User: I have a 70-residue minibinder for a VRR-NUC domain-containing protein from Novosphingopyxis sp. YJ-S2-01. How does it sit?

Target: MPREAPKGASEVEIQASCKKRVEASFDAIMVAVPNGGKRSRWAAAQAKREGMRKGFPDTVIIGGLRNRGKVAFVEFKASSSLSTEQRDLLTTLHEAGHQCGVFRSQDTLADKLVDWGWL

Starting binder: SEEFRRTVERLRAARSVEEARSAQRELLRLYRARGMSTNDAQMLIEDFYFNGKDDEAAVRRVIRIFERLQ

Predicted complex (target, then binder):
Amino acid sequence: MPREAPKGASEVEIQASCKKRVEASFDAIMVAVPNGGKRSRWAAAQAKREGMRKGFPDTVIIGGLRNRGKVAFVEFKASSSLSTEQRDLLTTLHEAGHQCGVFRSQDTLADKLVDWGWL
Amino acid sequence: SEEFRRTVERLRAARSVEEARSAQRELLRLYRARGMSTNDAQMLIEDFYFNGKDDEAAVRRVIRIFERLQ
Repeated sequence: MPREAPKGASEVEIQASCKKRVEASFDAIMVAVPNGGKRSRWAAAQAKREGMRKGFPDTVIIGGLRNRGKVAFVEFKASSSLSTEQRDLLTTLHEAGHQCGVFRSQDTLADKLVDWGWL
Repeated sequence: SEEFRRTVERLRAARSVEEARSAQRELLRLYRARGMSTNDAQMLIEDFYFNGKDDEAAVRRVIRIFERLQ
């Protein structure tokens, strides 16, 4: 394995390449949902009161005018599976009818957006 | 293999979070019983469920992987 970065860093590289590809190839924006970072007990309680949900997808892709009303909830993973909390929440969103996916490359994400009908 | 196929179909037909999660856990159990690691099994199941459960080629792929572990 030539460059063994921390898993988070490798996921960040995948996520960054996906953002560039999505925003260059589709009428869409890709928005990170900042769920990371250590918090004091007070800050964690405040975040929960404000509606932060552990395991919520790290990324939302939102359609522009050519993709009116389209939203996709996306997790990026390099070589690991979803955490239990991530899987539970993504399953909930998927069963509610939302576009959801787990992606490990920009090409697979782009292919899926095409399959979903994104322009 | 019949149990696995039925569980794949149960996941495809799930109409609730509880049904989907139950089928996902059973597929994990079945893959693991054939020696697959938890991480590999979970990756296969999530790729199938989120990206391919309505694609017949993906259905055949997850079944073929299971059968080759015999």

Model: Every structure and outcome here is a model's prediction, with no experiment behind it. The binder's second helix lies against target D88, T91, T92 and E95. Along its third helix, N39 and M43 meet the target loop around S81, E46 forms salt bridges with target R87 and R104, and Y49 and F50 rest against target T91 and H94.

User: What does the binder swap S16G+F50L do?

Model: It is predicted to be tolerated, ranking about level, and the starting design stays. G16 gains a backbone hydrogen bond to target E95. L50 keeps target L90, H94 and V102 and trades T91 for G101, suggesting this greasy patch accepts a smaller hydrophobe.

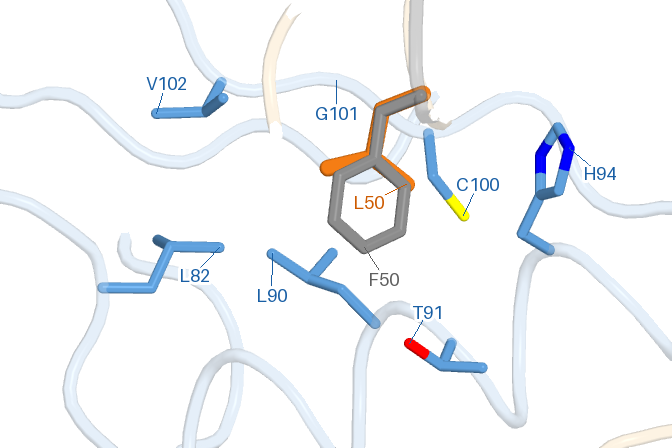
F50L near target L90, H94 and V102, with the old side chain gray, the new one orange and target residues blue. In every panel, a dashed line is a polar contact in that particular model; the text goes by what most predictions agree on, which may be fewer bonds.

User: And M43Y+N51I?

Model: That ranks worse. Y43 leaves target S80 and S81 for P2 and R3. I51 lies against target F103, but its side chain cannot replace asparagine's hydrogen bond to the target V102 backbone. Either loss could matter.

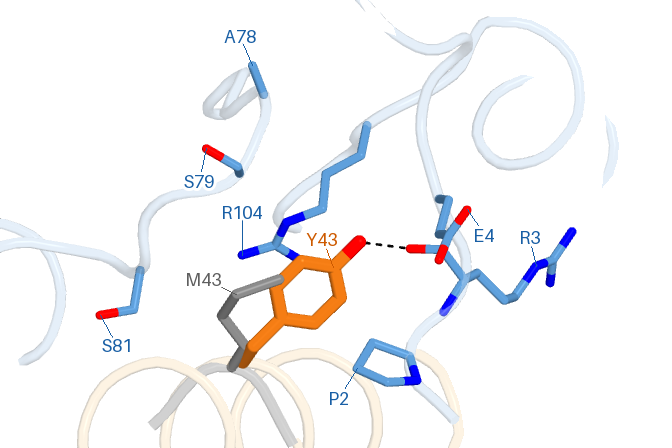
M43Y near target P2, R3, S79 and R104.

User: How does Q24H+E46R fare?

Model: It is far less likely to bind, by the model. No reliable pose emerges, so new contacts are unknown. Q24 loses its usual setting against target T91, and a positive residue replaces the partner of target R87 and R104, making repulsion plausible.

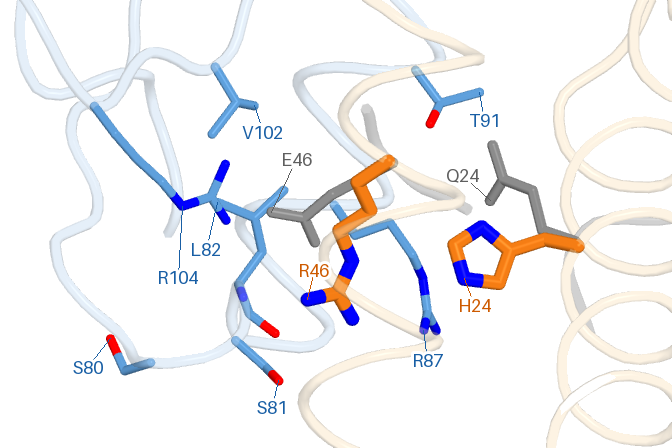
E46R and Q24H with target R87, T91 and R104.

User: What about Q24Y+E46I?

Model: This round is far inferior by the score. Y24 gives up the hydrogen bond to target T91 and leans on R87. I46 touches target L82 and V102, but loses both salt bridges and the hydrogen bond to L82's backbone. Greasy contact seems a poor substitute for these polar links.

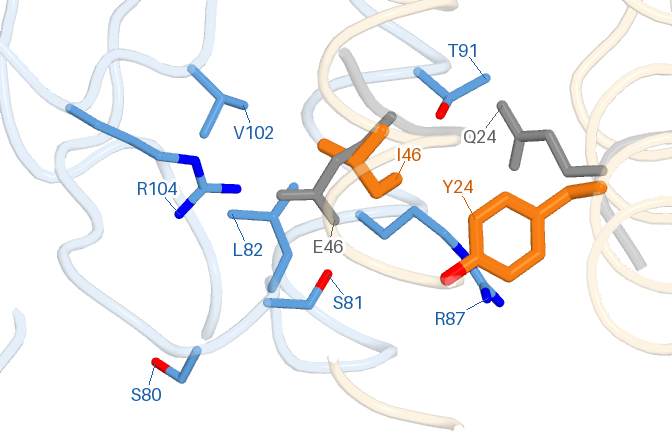
E46I and Q24Y with target L82, R87, T91 and V102.

User: And D47N+F50L?

Model: The pair is predicted to be harmful. L50 sits as it did before, while neutral N47 loses the salt bridge to target R104, as does binder E46. Since F50L appears in a level round, suspicion falls on the lost charge, though neither swap is isolated.

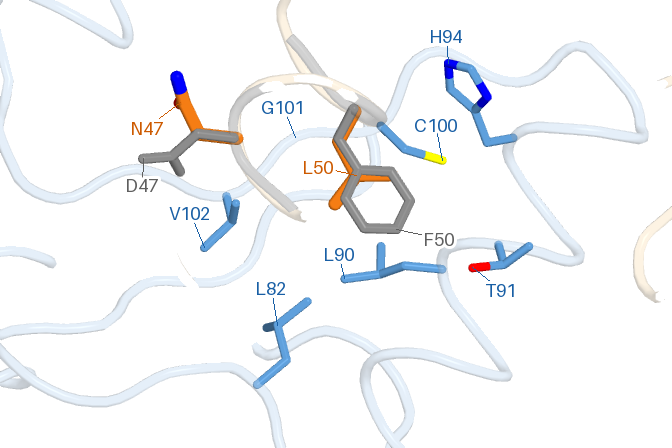
F50L and D47N with target L90, H94 and V102.

User: What happens with R15Q+Q24R+Y49G?

Model: It ranks worse. Position 15 remains marginal, and R24 still hydrogen-bonds to target T91. Glycine removes Y49's ring, its packing on target T91 and H94, and its hydrogen bonds to H94 and E95, which looks like the main cost.

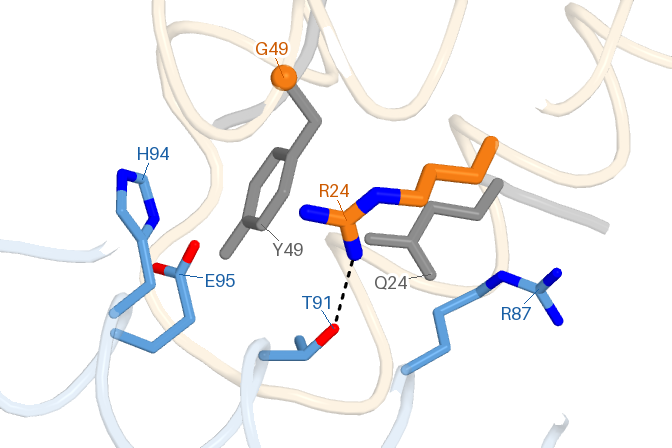
Y49G and Q24R with target T91, H94 and E95.

User: How about Q42D+E46R?

Model: That is predicted to be severely damaging, and the model cannot place the binder with confidence. Q42 and E46 both engage target R87 in the starting design. The charge reversal at 46 is again a likely culprit.

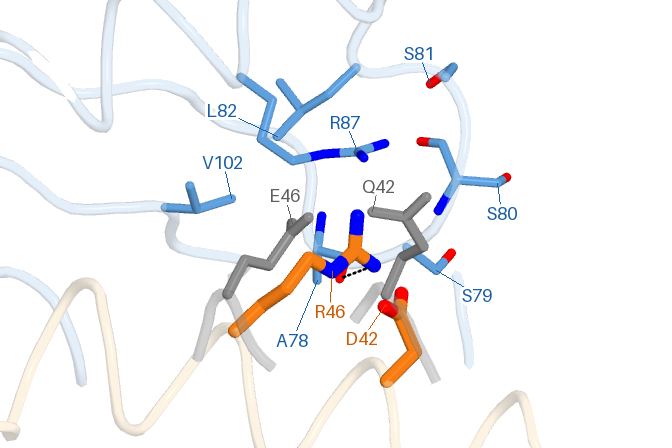
E46R and Q42D with target S81, L82 and R87.

User: And N39Y+N51A?

Model: Binding is much less likely, by the model, with no trustworthy pose. The original asparagines hydrogen-bond to target backbone, N39 at S79 and S81, and N51 at V102. Removing both amides may loosen the helix at two separate points.

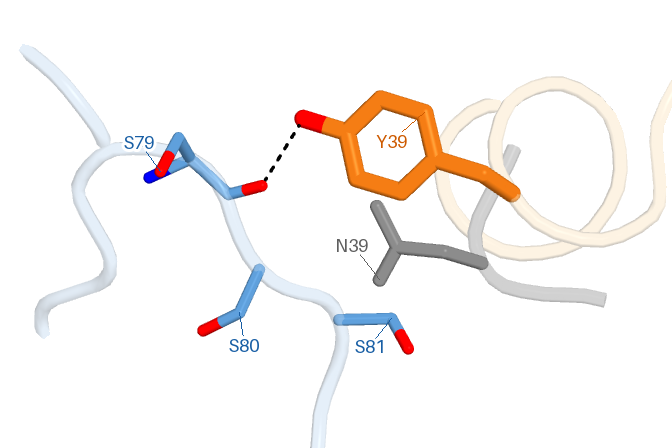
N39Y beside target S79, S80 and S81.

User: What does N39T+E46S give?

Model: It ranks far worse. T39 only grazes target S79 and S81, S46 only grazes L82 and R104, and binder Q42 lets go of target R87. Both replacements are polar, but apparently too short, and serine has no charge.

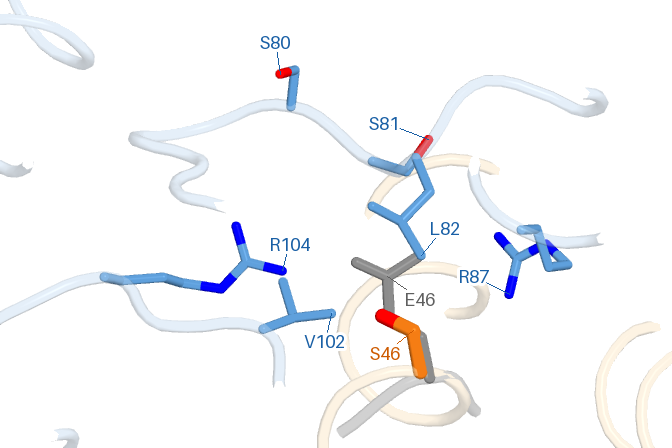
E46S with target L82, R87 and R104.

User: And Y49N+F50M+N51D?

Model: This is far inferior by the score and yields no dependable pose. It removes both rings covering target T91 and H94, and aspartate lacks the donor N51 offers to target V102. Their separate costs cannot be told apart.

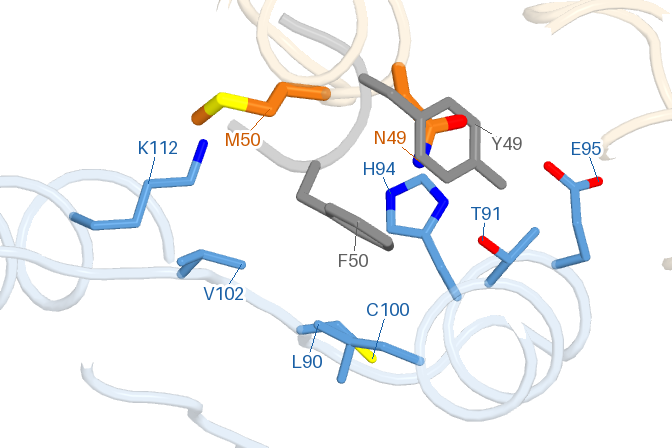
F50M and Y49N, laid onto the earlier design's pose, with target L90, T91, H94 and E95.

User: What about S16G+Q42W?

Model: It is predicted to be strongly advantageous and becomes the best design so far. G16 again hydrogen-bonds through its backbone to target E95. W42 loses glutamine's hydrogen bond but packs against target R87, and a broad aromatic face suits arginine's flat, charged end. S16G also appears in a level round, so tryptophan may contribute more, though it is never tested alone.

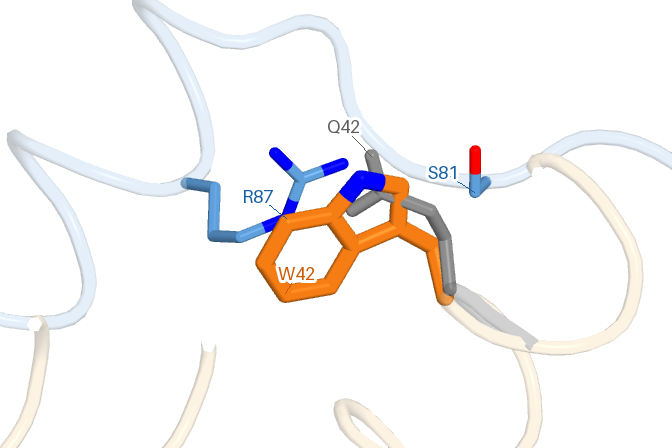
Q42W with target S81 and R87.

User: Building on that, how does V17L+E56P+A58E do?

Model: It is predicted to be helpful, and all three swaps carry forward. L17 shifts from target T92 to D88 and T91, while P56 makes no lasting contact. E58 gains a salt bridge to target R3, as does binder D47, and binder M43 and L44 meet target P2. Engaging the target's N-terminus may outweigh Y49's lost hydrogen bond to target H94.

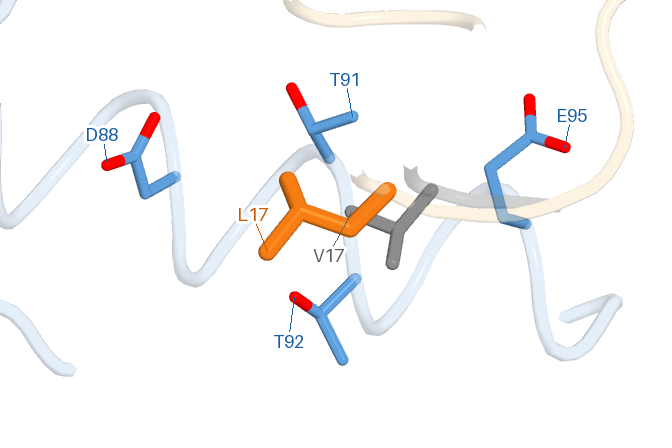
V17L with target D88, T91, T92 and E95.

User: And R15Y+E46R+D47E?

Model: That ranks far worse than the best design so far. Y15 stays marginal, and E47 bridges target R3 and R104. R46, however, loses the links to target R87 and the L82 backbone and sits close to positive R104, supporting the repulsion idea.

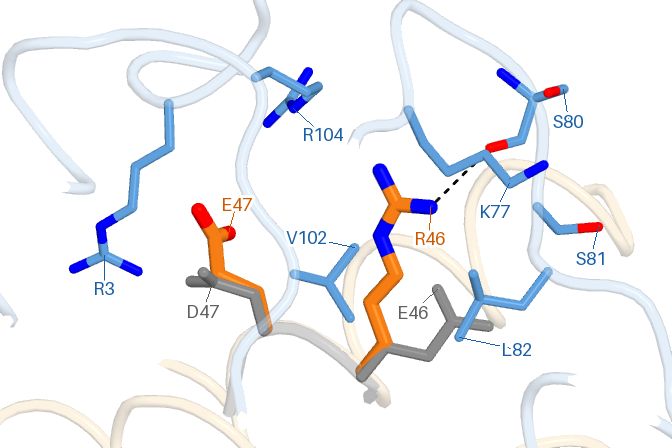
E46R and D47E with target R3, L82 and R104.

User: How does E46T+E58K fare?

Model: It is inferior by the score. T46 touches target R87 without the salt bridge or the hydrogen bond to L82. K58 loses target R3, and the binder's packing on target P2 goes too. Both swaps remove an acid facing an arginine, so both may cost something.

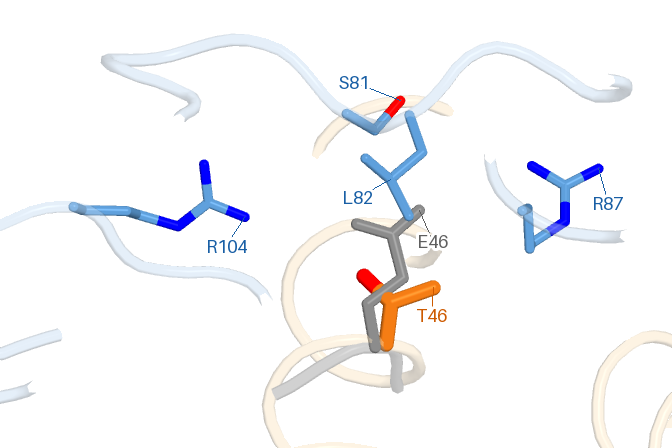
E46T with target L82, R87 and R104.

User: What about R32T+W42E?

Model: This round is predicted to be harmful. Position 32 has no stable target contact either way. E42 gains a salt bridge to target R87 and a hydrogen bond to S81, while binder D47 switches from target R3 to R104 and N51 loses its bond to target V102. The ring seems to serve better here than an added charge.

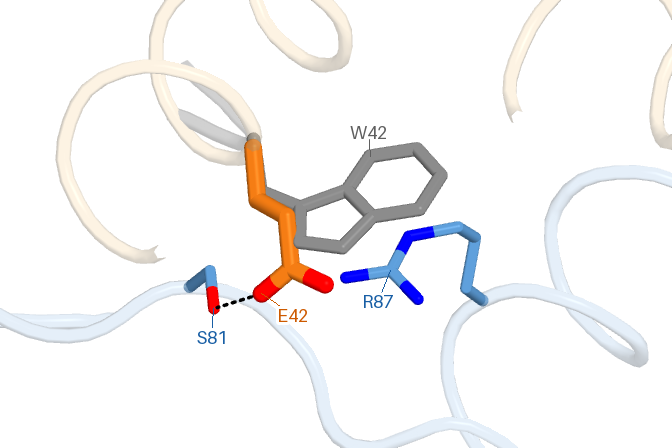
W42E with target S81 and R87.

User: And L17P+E46L+K53R?

Model: It is far less likely to bind, by the model. L46 packs against target L82 and R87 but cannot make glutamate's polar links. P17 moves to target T92 and E95 and may strain its helix. R53's new salt bridge to target E95 does not appear to compensate.

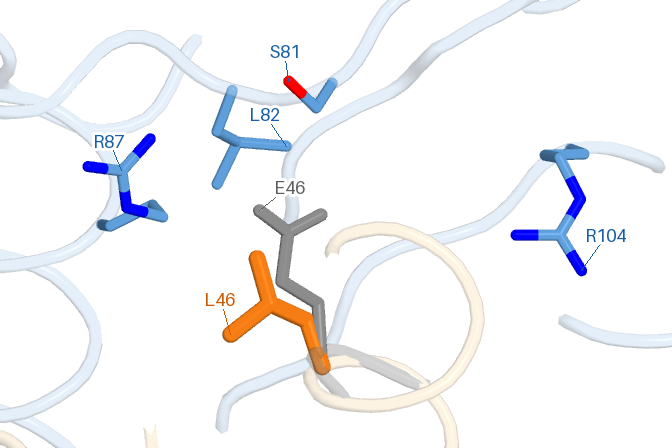
E46L with target S81, L82 and R87.

User: What does W42Q+Y49S do?

Model: It ranks far worse. Q42 hydrogen-bonds to target S81 and R87 in place of tryptophan's packing. S49 hardly reaches target H94 and loses T91 and E95. Losing two aromatic surfaces probably explains the drop.

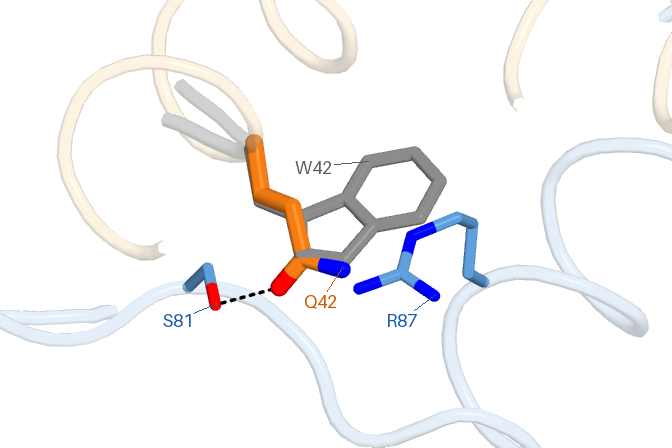
W42Q with target S81 and R87.

User: And A20G+R61Q?

Model: That is predicted to be damaging. G20 loses alanine's contact with target E95, and glycine tends to destabilize helices. Q61 removes a like charge near target R3 but also loses the hydrogen bond to target M1's backbone. The contacts do not settle which swap matters more.

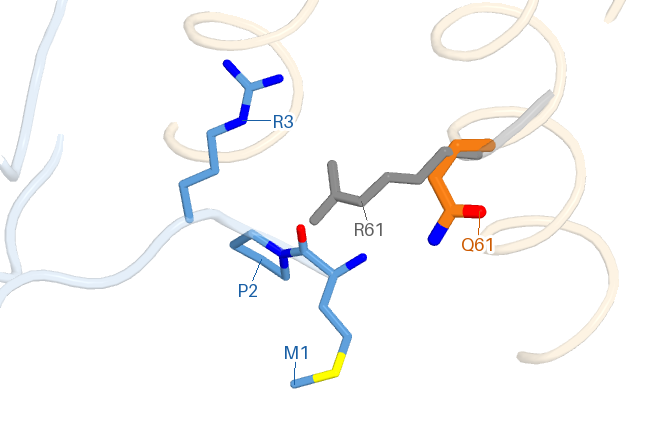
R61Q with target M1, P2 and R3.

User: Which design comes out best, and what does this target want?

Model: The best carries S16G+V17L+Q42W+E56P+A58E. It ranks far better than the start, with a confidently predicted interface.

Final binder: SEEFRRTVERLRAARGLEEARSAQRELLRLYRARGMSTNDAWMLIEDFYFNGKDDPAEVRRVIRIFERLQ

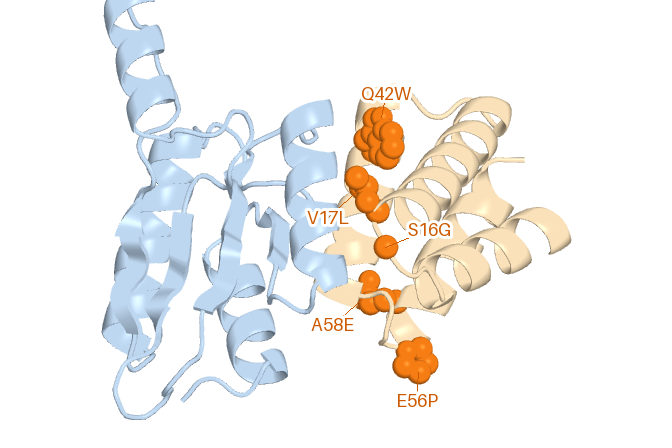
The final complex, with the target pale blue, the binder pale orange and side chains that differ from the start as orange spheres.

The predictions favor glutamate at binder position 46, pairing with target R87 and the L82 backbone, and tryptophan at 42, against R87. They favor tyrosine at 49 and a hydrophobe at 50 over target T91, H94 and V102, and asparagines at 39 and 51 to bond with target backbone. Acids at 47 and 58 suit target R3, while G16, L17 and A20 fit along the target helix from D88 to E95.

They disfavor positive, greasy or short side chains at 46, small ones at 49, and removing the asparagines or the acids. Every round changes several residues, so these preferences are inferred from patterns, with position 46 the best supported.